# Substitutions in an antibody Fv against a YlxR family protein

The target is a YlxR family protein from Mycoplasmatota.

Target sequence, whose residues are named without a prefix: MKIYKRRCIIAREQFPVNELIRFVMTQNKEIKIDFLNSKTRIHGRGAYVENKEDKIRQVLDKKLLNRAFKTNIDKAVYQQLSAEMELEWQKKKKENQI

Starting Fv, numbered sequentially along its heavy (H:) and light (L:) chains: VH: QVQLVQSGAEVKKPGSSVKVSCKASGGNLDDYIISWVRQAPGQGLEYLGYIVPIVGYTRYNQKFKGRVTITADKSTSTAYMELSSLRSEDTAVYYCARTDFYLLEDDDSDYWGQGTMVTVSS VL: DVVMTQSPLSLPVTLGQPASISCRSSQSLLDNEGDTWLYWFQQRPGQSPRRLIYKVSNRDSGVPDRFSGSGSGTDFTLKISRVEAEDVGVYYCMQKDEFPYTFGQGTKLEIK

Here is the predicted structure of the unmutated complex.
Amino acid sequence: MKIYKRRCIIAREQFPVNELIRFVMTQNKEIKIDFLNSKTRIHGRGAYVENKEDKIRQVLDKKLLNRAFKTNIDKAVYQQLSAEMELEWQKKKKENQI
Amino acid sequence: QVQLVQSGAEVKKPGSSVKVSCKASGGNLDDYIISWVRQAPGQGLEYLGYIVPIVGYTRYNQKFKGRVTITADKSTSTAYMELSSLRSEDTAVYYCARTDFYLLEDDDSDYWGQGTMVTVSS
Amino acid sequence: DVVMTQSPLSLPVTLGQPASISCRSSQSLLDNEGDTWLYWFQQRPGQSPRRLIYKVSNRDSGVPDRFSGSGSGTDFTLKISRVEAEDVGVYYCMQKDEFPYTFGQGTKLEIK
């Protein structure tokens, strides 16, 4: 079985994709989160981050996606991404407690 | 464009620590990755670790077993490398180097400091 | 750690003649996105290292076009088409595929 790796934008090192999440900028300049746990991939330019709360919070708080995608991303978009990640973390905490 | 200026040579006794500075002039430290590399006399190059100052992420070569600490001070645009529990085999020239921090592009420029000789002798 | 092996370790060359330096890695440096993380550095006598080539074949700004890199997987070559006096020094390959990043032993280029 072949484990695919991608570079984390913070660490600049390769990690197995199952340890990462992917922020995607689509051709329409929308920013979406690909959790890499589904058959369907979101098409677009990807930025990979270690799937850890502290790392993801740093990406969003310091607006590192602006550097990763070489564009200005509205504050409102970052707020929406943060809210989506908070919901995902709450969902995973429930799943892990069973 | 951006200059890396390192602190001066040091002579240390075994068991002590050394802290080498690397000042980046003409740039924002958040725009760089700062790496530390050493070269023992007459030998090749050995990678110690790096820091990503914008987030404070550090990575260290496990060969040094936690003896290396890399930090950055954004207010002075200075990175530091501290090596503790010095041994005679730590005698080397220590270099800092930077690459631009473009999150999808790893290496569009490269620049090295002048080196700092650290001599460990009893 | 990924072991980087250079050949030759000493390279005396006649001025104006070509030079070729080989570098072999203990594992493939090709990642899943098609990038190969192999770099070449030059260290002139008494100076800090300077990057010449990034990702196998890309010359850094200000590097003369007489320098070229090639290779894939585990086998890489740095070529100098016509050696000049200023090319004297030690050349290192380096990998950035797997931490800790590692260098070859170096190849000392001299004018004979």
């Amino acid at each position: 079985m072949k484990i695919y790796k991608r570079r984390c934008i913070i660490a600049r090192e390769q990690f197995p994709v199952n340890e990462l999440i992917r922020f995607v900028m689509t051709q329409n300049k929308e920013i979406k989160i690909d959790f890499l746990n589904s058959k369907t991939r979101i098409h677009g330019r990807g930025a990979y981050v270690e799937n850890k709360e502290d790392k993801i919070r740093q990406v969003l708080d310091k607006k590192l996606l602006n550097r990763a995608f070489k564009t200005n991303i509205d504050k409102a978009v970052y707020q929406q991404l943060s809210a989506e990640m908070e919901l995902e973390w709450q969902k995973k905490k429930k799943e892990n407690q069973i | 464009q951006v200059q890396l200026v390192q602190s001066g040579a040091e002579v240390k006794k075994p068991g002590s620590s050394v802290k080498v500075s690397c000042k980046a002039s003409g740039g924002n430290l958040d725009d760089y990755i700062i790496s530390w590399v050493r070269q023992a006399p007459g030998q090749g190059l050995e990678y110690l670790g790096y820091i990503v100052p914008i987030v404070g992420y550090t990575r260290y070569n496990q060969k040094f077993k936690g003896r290396v600490t890399i930090t950055a001070d954004k207010s002075t645009s200075t990175a530091y490398m501290e090596l503790s529990s010095l041994r005679s085999e730590d005698t080397a020239v220590y270099y800092c180097a930077r690459t631009d921090f473009y999150l999808l592009e790893d290496d569009d420029s490269d620049y090295w400091g002048q080196g700092t000789m650290v001599t460990v002798s009893s | 750690d990924v072991v980087m092996t250079q050949s030759p370790l000493s390279l005396p060359v006649t001025l104006g003649q070509p030079a070729s330096i080989s570098c072999r890695s203990s594992q493939s440096l090709l990642d899943n996105e098609g990038d190969t993380w192999l770099y070449w550095f030059q260290q002139r006598p008494g100076q800090s290292p300077r990057r010449l080539i990034y990702k196998v074949s890309n010359r850094d700004s200000g590097v003369p076009d007489r320098f070229s890199g090639s290779g894939s997987g585990t086998d890489f070559t740095l070529k100098i088409s016509r050696v000049e006096a200023e090319d004297v020094g030690v050349y290192y390959c380096m990998q950035k595929d797997e931490f800790p990043y590692t260098f070859g032993q170096g190849t000392k280029l001299e004018i004979k």

All structures and effects on binding described here come from computational prediction, not from laboratory measurement.

## Trial 1: H:D30W

The H:D30W variant's predicted affinity is lower than that of the starting design. In CDR-H1, H:Asp30 only grazes target Arg67, and the tryptophan replacing it cannot be placed reliably. A small acidic side chain may suit the neighborhood of this arginine better than a bulky ring does.

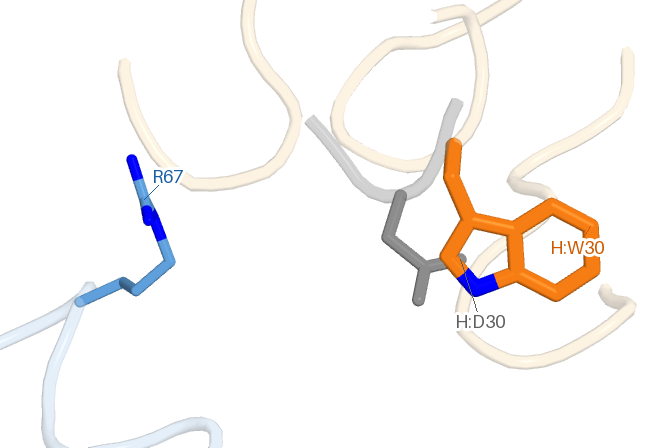
H:D30W is shown near target Arg67, with the old side chain in gray, the new one in orange and the target in blue. These views use one predicted model apiece and draw its polar contacts as dashes; the text goes by what most predictions agree on, which may be fewer bonds.

## Trial 2: H:I33Q and H:Y50H

With H:I33Q and H:Y50H, the binder is expected to bind far less tightly. In the current lead, still the starting design, H:Ile33 of CDR-H1 rests against Arg12, while H:Tyr50 of CDR-H2 hydrogen-bonds to the Ala11 backbone and to Glu13. The variant has no dependable modelled arrangement. Glutamine may weaken the nonpolar packing, and histidine may be too short for those hydrogen bonds, but their effects cannot be separated.

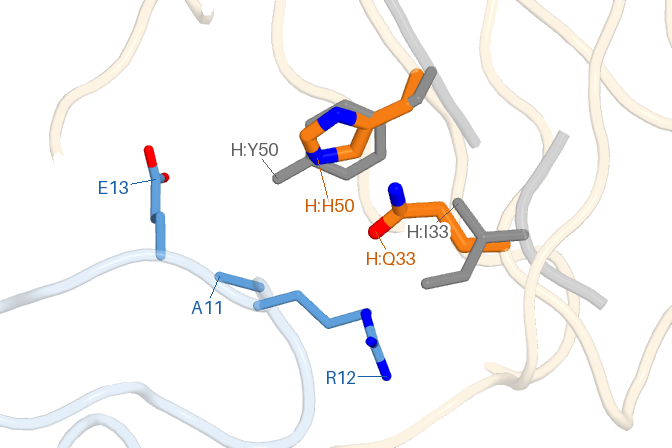
H:I33Q and H:Y50H are shown with target Ala11, Arg12 and Glu13.

## Trial 3: L:N32V

Against the current lead, L:N32V likely loses on predicted binding. L:Asn32 in CDR-L1 lies against Tyr4 and hydrogen-bonds to the Lys5 backbone. Valine's placement is uncertain, but its side chain cannot form such a bond, which suggests that this stretch of target backbone prefers a polar partner.

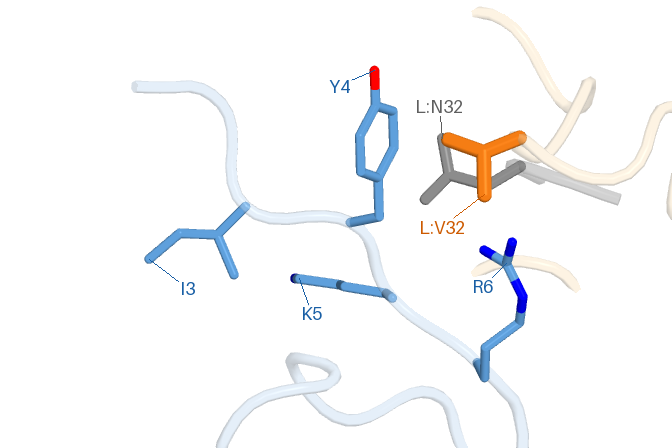
L:N32V is shown with target Ile3, Tyr4, Lys5 and Arg6.

## Trial 4: H:I54E

In terms of predicted binding, H:I54E is a large step backward from the current lead. H:Ile54 in CDR-H2 nestles against the helical residues Leu64 and Arg67 and makes a backbone hydrogen bond to Lys62. No trustworthy geometry emerges for glutamate. Despite the positive charges nearby, the cost of burying a carboxylate beside leucine probably outweighs any attraction.

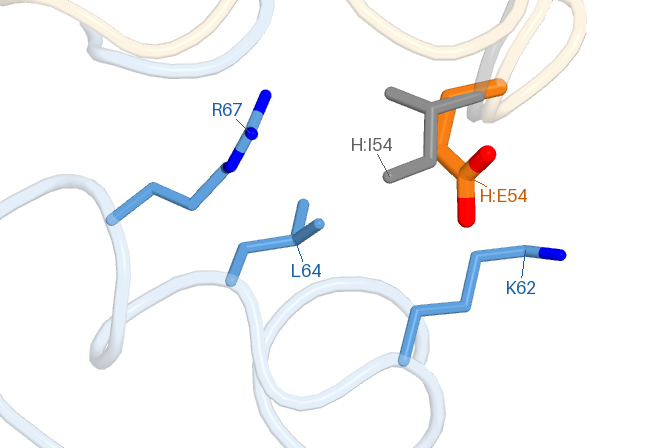
H:I54E is shown with target Lys62, Leu64 and Arg67.

## Trial 5: H:D100W

Carrying H:D100W, the binder is essentially unchanged in predicted binding. Aspartate and tryptophan alike only brush Arg12 from this CDR-H3 position, so the larger ring apparently finds nothing useful to cover. H:Leu104 loses contact with Ala68 at no evident cost. The substitution is not kept.

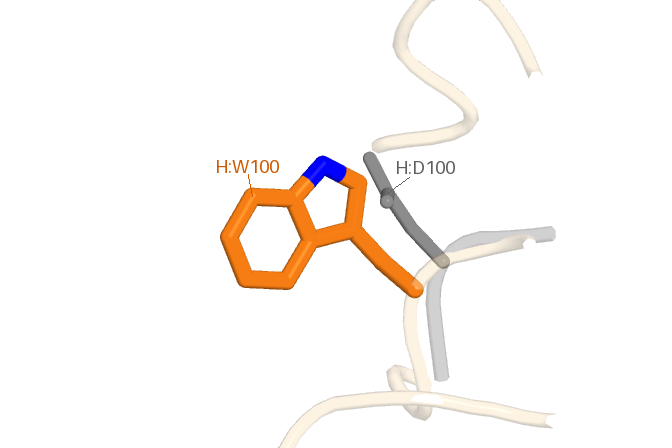
H:D100W is shown, with no target residue close enough to draw.

## Trial 6: H:D106K

H:D106K in CDR-H3 has a roughly neutral influence on computed binding. Neither side chain makes lasting contact with the target, which may explain why even a charge reversal matters so little. The starting design remains the current lead.

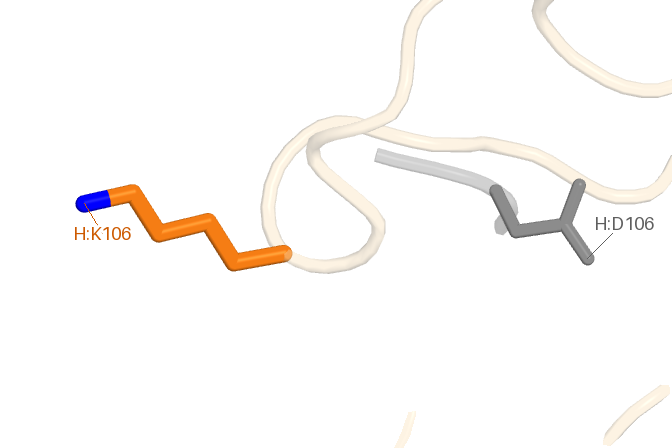
H:D106K is shown with the old binder laid onto the new pose and no target residue near enough to draw.

## Trial 7: H:V55N and H:F101W

The predicted affinity of the variant with H:V55N and H:F101W is far lower than that of the current lead. H:Val55 in CDR-H2 contacts Ile10 and Gln58, and H:Phe101 in CDR-H3 lies against Arg12 and Arg67. Neither replacement is positioned with confidence. A polar asparagine beside Ile10, an oversized ring near the arginines, or both could be responsible.

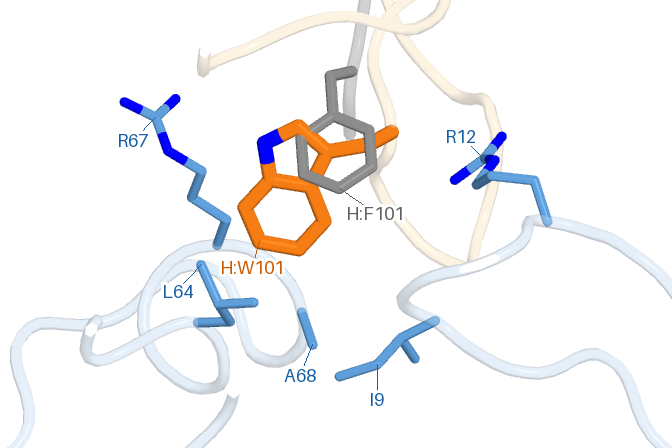
H:F101W is shown with target Ile9, Arg12, Leu64, Arg67 and Ala68.

## Trial 8: H:Y102F

With H:Y102F, the binder is expected to bind more tightly, and this variant becomes the current lead. H:Tyr102 in CDR-H3 makes a backbone hydrogen bond to Arg12. Phenylalanine instead settles against Ile10 and Leu64, and its backbone bonds to Arg67.

Removing the hydroxyl plausibly lets the ring occupy a hydrophobic patch without burying a polar group. That gain seems to outweigh losses along the loop, where H:Leu103 leaves Leu64 and Ala68, and H:Leu104 leaves Arg45.

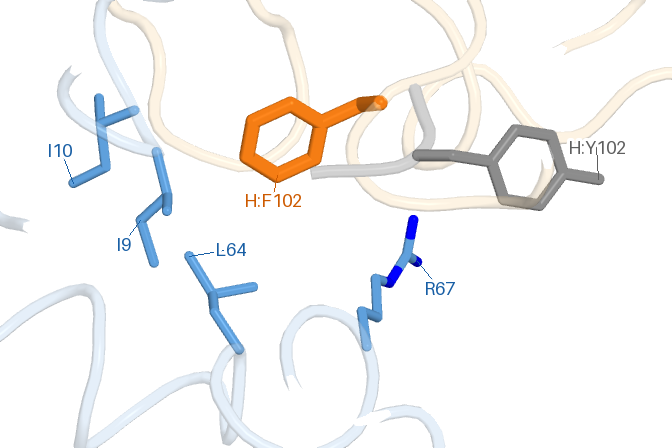
H:Y102F is shown with target Ile9, Ile10, Leu64 and Arg67, with the old binder laid onto the new pose.

## Trial 9: L:N32R and L:E33R

Against the current lead, the pair L:N32R and L:E33R likely loses heavily on predicted binding. L:Asn32 engages Tyr4 and the Lys5 backbone, and L:Glu33 leans on Arg6. Where the new arginines sit is unresolved. Together they make CDR-L1 much more positive opposite the strand formed by Lys5, Arg6 and Arg7, so repulsion is a reasonable inference.

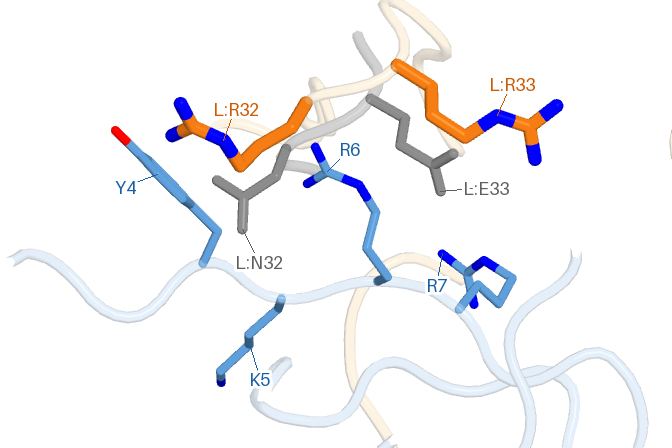
L:N32R and L:E33R are shown with target Tyr4, Lys5, Arg6 and Arg7.

## Trial 10: H:Y57I and H:L104W

In terms of computed binding, combining H:Y57I with H:L104W is a large step backward. Isoleucine in CDR-H2 touches Ile10, Ala11 and Lys55, as tyrosine does, and tryptophan in CDR-H3 only skims Arg67 and Lys70, as leucine does.

Elsewhere, H:Phe102 loses its backbone bond to Arg67, while H:Val55 gains packing against Ile10, L:Glu33 a salt bridge with Arg6, and L:Lys96 a backbone bond to Arg7. These mixed changes do not explain so large a drop.

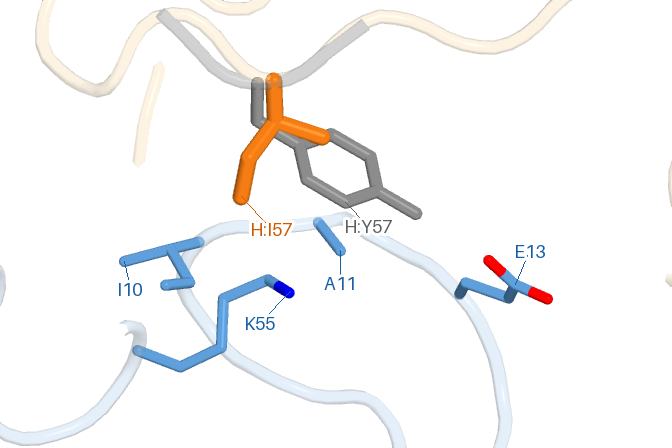
H:Y57I is shown with target Ile10, Ala11, Glu13 and Lys55.

## Trial 11: H:D30Y and L:K96D

Carrying H:D30Y and L:K96D, the binder is greatly impaired in predicted binding. In the current lead, H:Asp30 makes a backbone hydrogen bond to Arg67, and L:Lys96 in CDR-L3 hardly reaches Arg7. The variant's geometry is too uncertain to read. An aromatic residue at H:30 may be unfavorable, as in trial 1, but the light-chain charge reversal could also contribute.

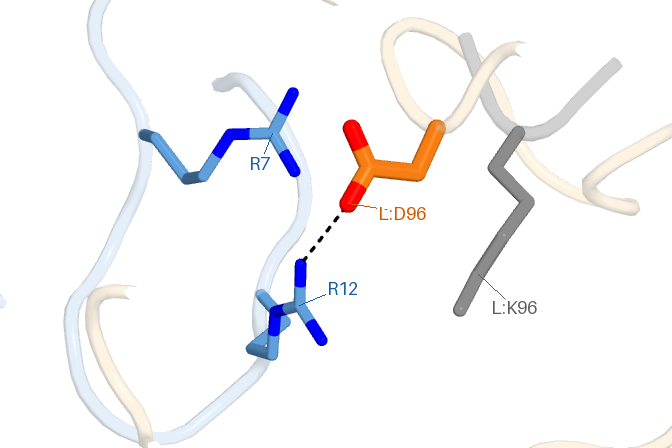
L:K96D is shown with target Arg7 and Arg12.

## Trial 12: L:N32D and L:D97N

Together, L:N32D and L:D97N are predicted to favor binding, and both join H:Y102F in the current lead. L:Asp32 preserves asparagine's packing against Tyr4 and its bond to the Lys5 backbone, while adding negative charge near the basic strand.

In CDR-L3, L:Asn97 trades aspartate's salt bridge with Arg7 for a hydrogen bond, keeps the bond to Gln14 and adds a backbone bond to that residue. H:Leu104 now rests on Arg67, and L:Phe99 on Glu13. Relocating a charge while preserving shape may improve the polar fit, though neither substitution can be credited alone.

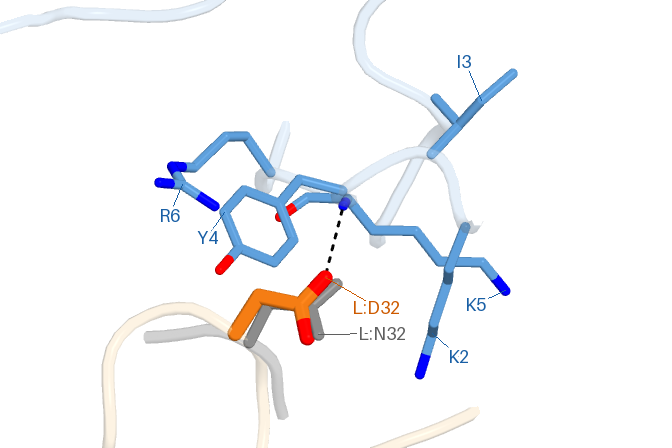
L:N32D is shown with target Lys2, Ile3, Tyr4, Lys5 and Arg6.

## Trial 13: H:Y57D and L:F99R

The modelled affinity of the variant with H:Y57D and L:F99R is lower than that of the current lead. H:Asp57 gives up tyrosine's packing against Ile10, Ala11 and Lys55 for a salt bridge with Lys55, and sits near the like-charged Glu50. In CDR-L3, L:Arg99 keeps phenylalanine's contact with Glu13, adds a salt bridge to it and reaches Phe15.

Among other shifts, H:Ile33 leaves Arg12, and H:Phe102 and H:Leu104 lose their respective bond and packing with Arg67. The new ion pairs apparently fail to repay these losses.

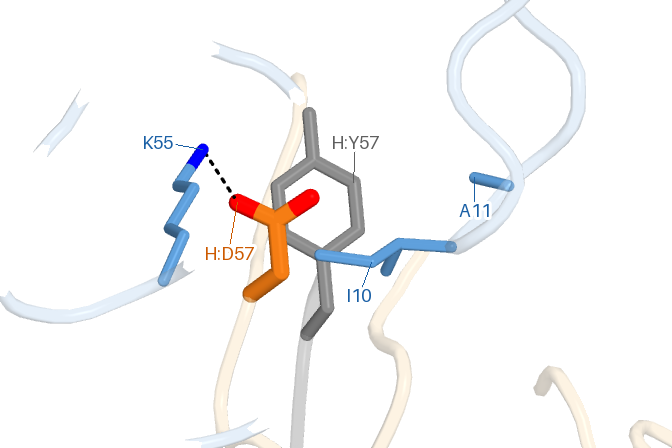
H:Y57D is shown with target Ile10, Ala11 and Lys55.

## Trial 14: L:W37Y and L:E98F

With L:W37Y and L:E98F, the binder is expected to bind less tightly. Tyrosine, like tryptophan, lies against Arg7 from CDR-L1, and L:98 in CDR-L3 has no stable target contact in either form. Neighboring CDR-L1 residues gain contacts, but the hydrogen bonds from H:Tyr50 to Glu13 and from L:Asn97 to Arg7 disappear, as does H:Leu104's packing against Arg67. The smaller ring or the lost negative charge might unsettle this network.

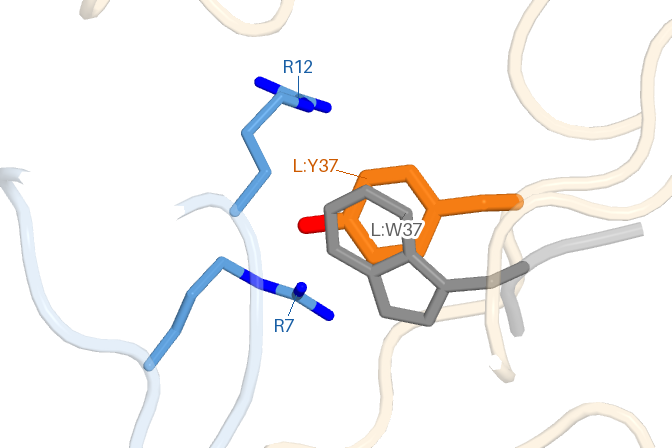
L:W37Y is shown with target Arg7 and Arg12.

## Trial 15: H:F101Y

Against the current lead, H:F101Y likely loses on predicted binding. H:Phe101 has no persistent target contact in this background, whereas tyrosine reaches Arg67. H:Ile54 gains contact with Leu64, but H:Phe102 loses both its Leu64 packing and its backbone bond to Arg67. The added hydroxyl seems to buy a contact at the expense of a more valuable neighbor.

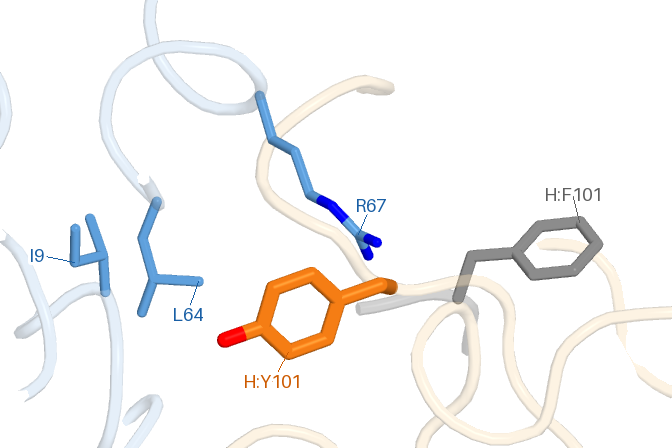
H:F101Y is shown with target Ile9, Leu64 and Arg67.

## The final design and what the target favors

The best design carries H:Y102F, L:N32D and L:D97N. It is predicted to bind far better than the starting Fv, with moderate confidence in the modelled interface.

Final sequence: VH: QVQLVQSGAEVKKPGSSVKVSCKASGGNLDDYIISWVRQAPGQGLEYLGYIVPIVGYTRYNQKFKGRVTITADKSTSTAYMELSSLRSEDTAVYYCARTDFFLLEDDDSDYWGQGTMVTVSS VL: DVVMTQSPLSLPVTLGQPASISCRSSQSLLDDEGDTWLYWFQQRPGQSPRRLIYKVSNRDSGVPDRFSGSGSGTDFTLKISRVEAEDVGVYYCMQKNEFPYTFGQGTKLEIK

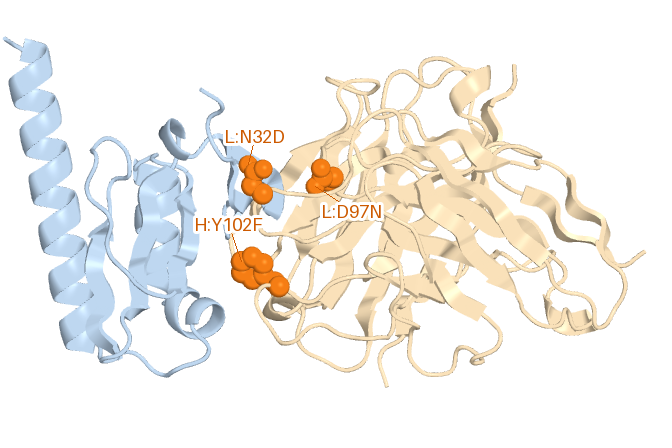
The whole final complex is shown with the target in pale blue, the binder in pale orange and the side chains that differ from the start as orange spheres.

On the heavy chain, the predictions favor nonpolar packing around target Ile9, Ile10 and Leu64, supplied by phenylalanine at H:102 beside H:Leu103, with H:Ile54 retained. H:Asp31 pairs with Arg67, and H:Arg59 with Glu13. Keeping H:Ile33, H:Tyr50, H:Val55 and H:Tyr57 also looks prudent, although that evidence comes from paired substitutions.

On the light chain, they favor small polar or acidic residues facing the basic strand from Lys5 to Arg7. The preferred combination is aspartate at L:32 with asparagine at L:97, while L:Trp37 covers Arg7.

The predictions argue against aromatic residues at H:30, glutamate at H:54, rings larger than phenylalanine at H:101, valine at L:32 and paired arginines at L:32 and L:33. They also disfavor new contacts that come at the cost of H:Phe102's backbone bond to Arg67.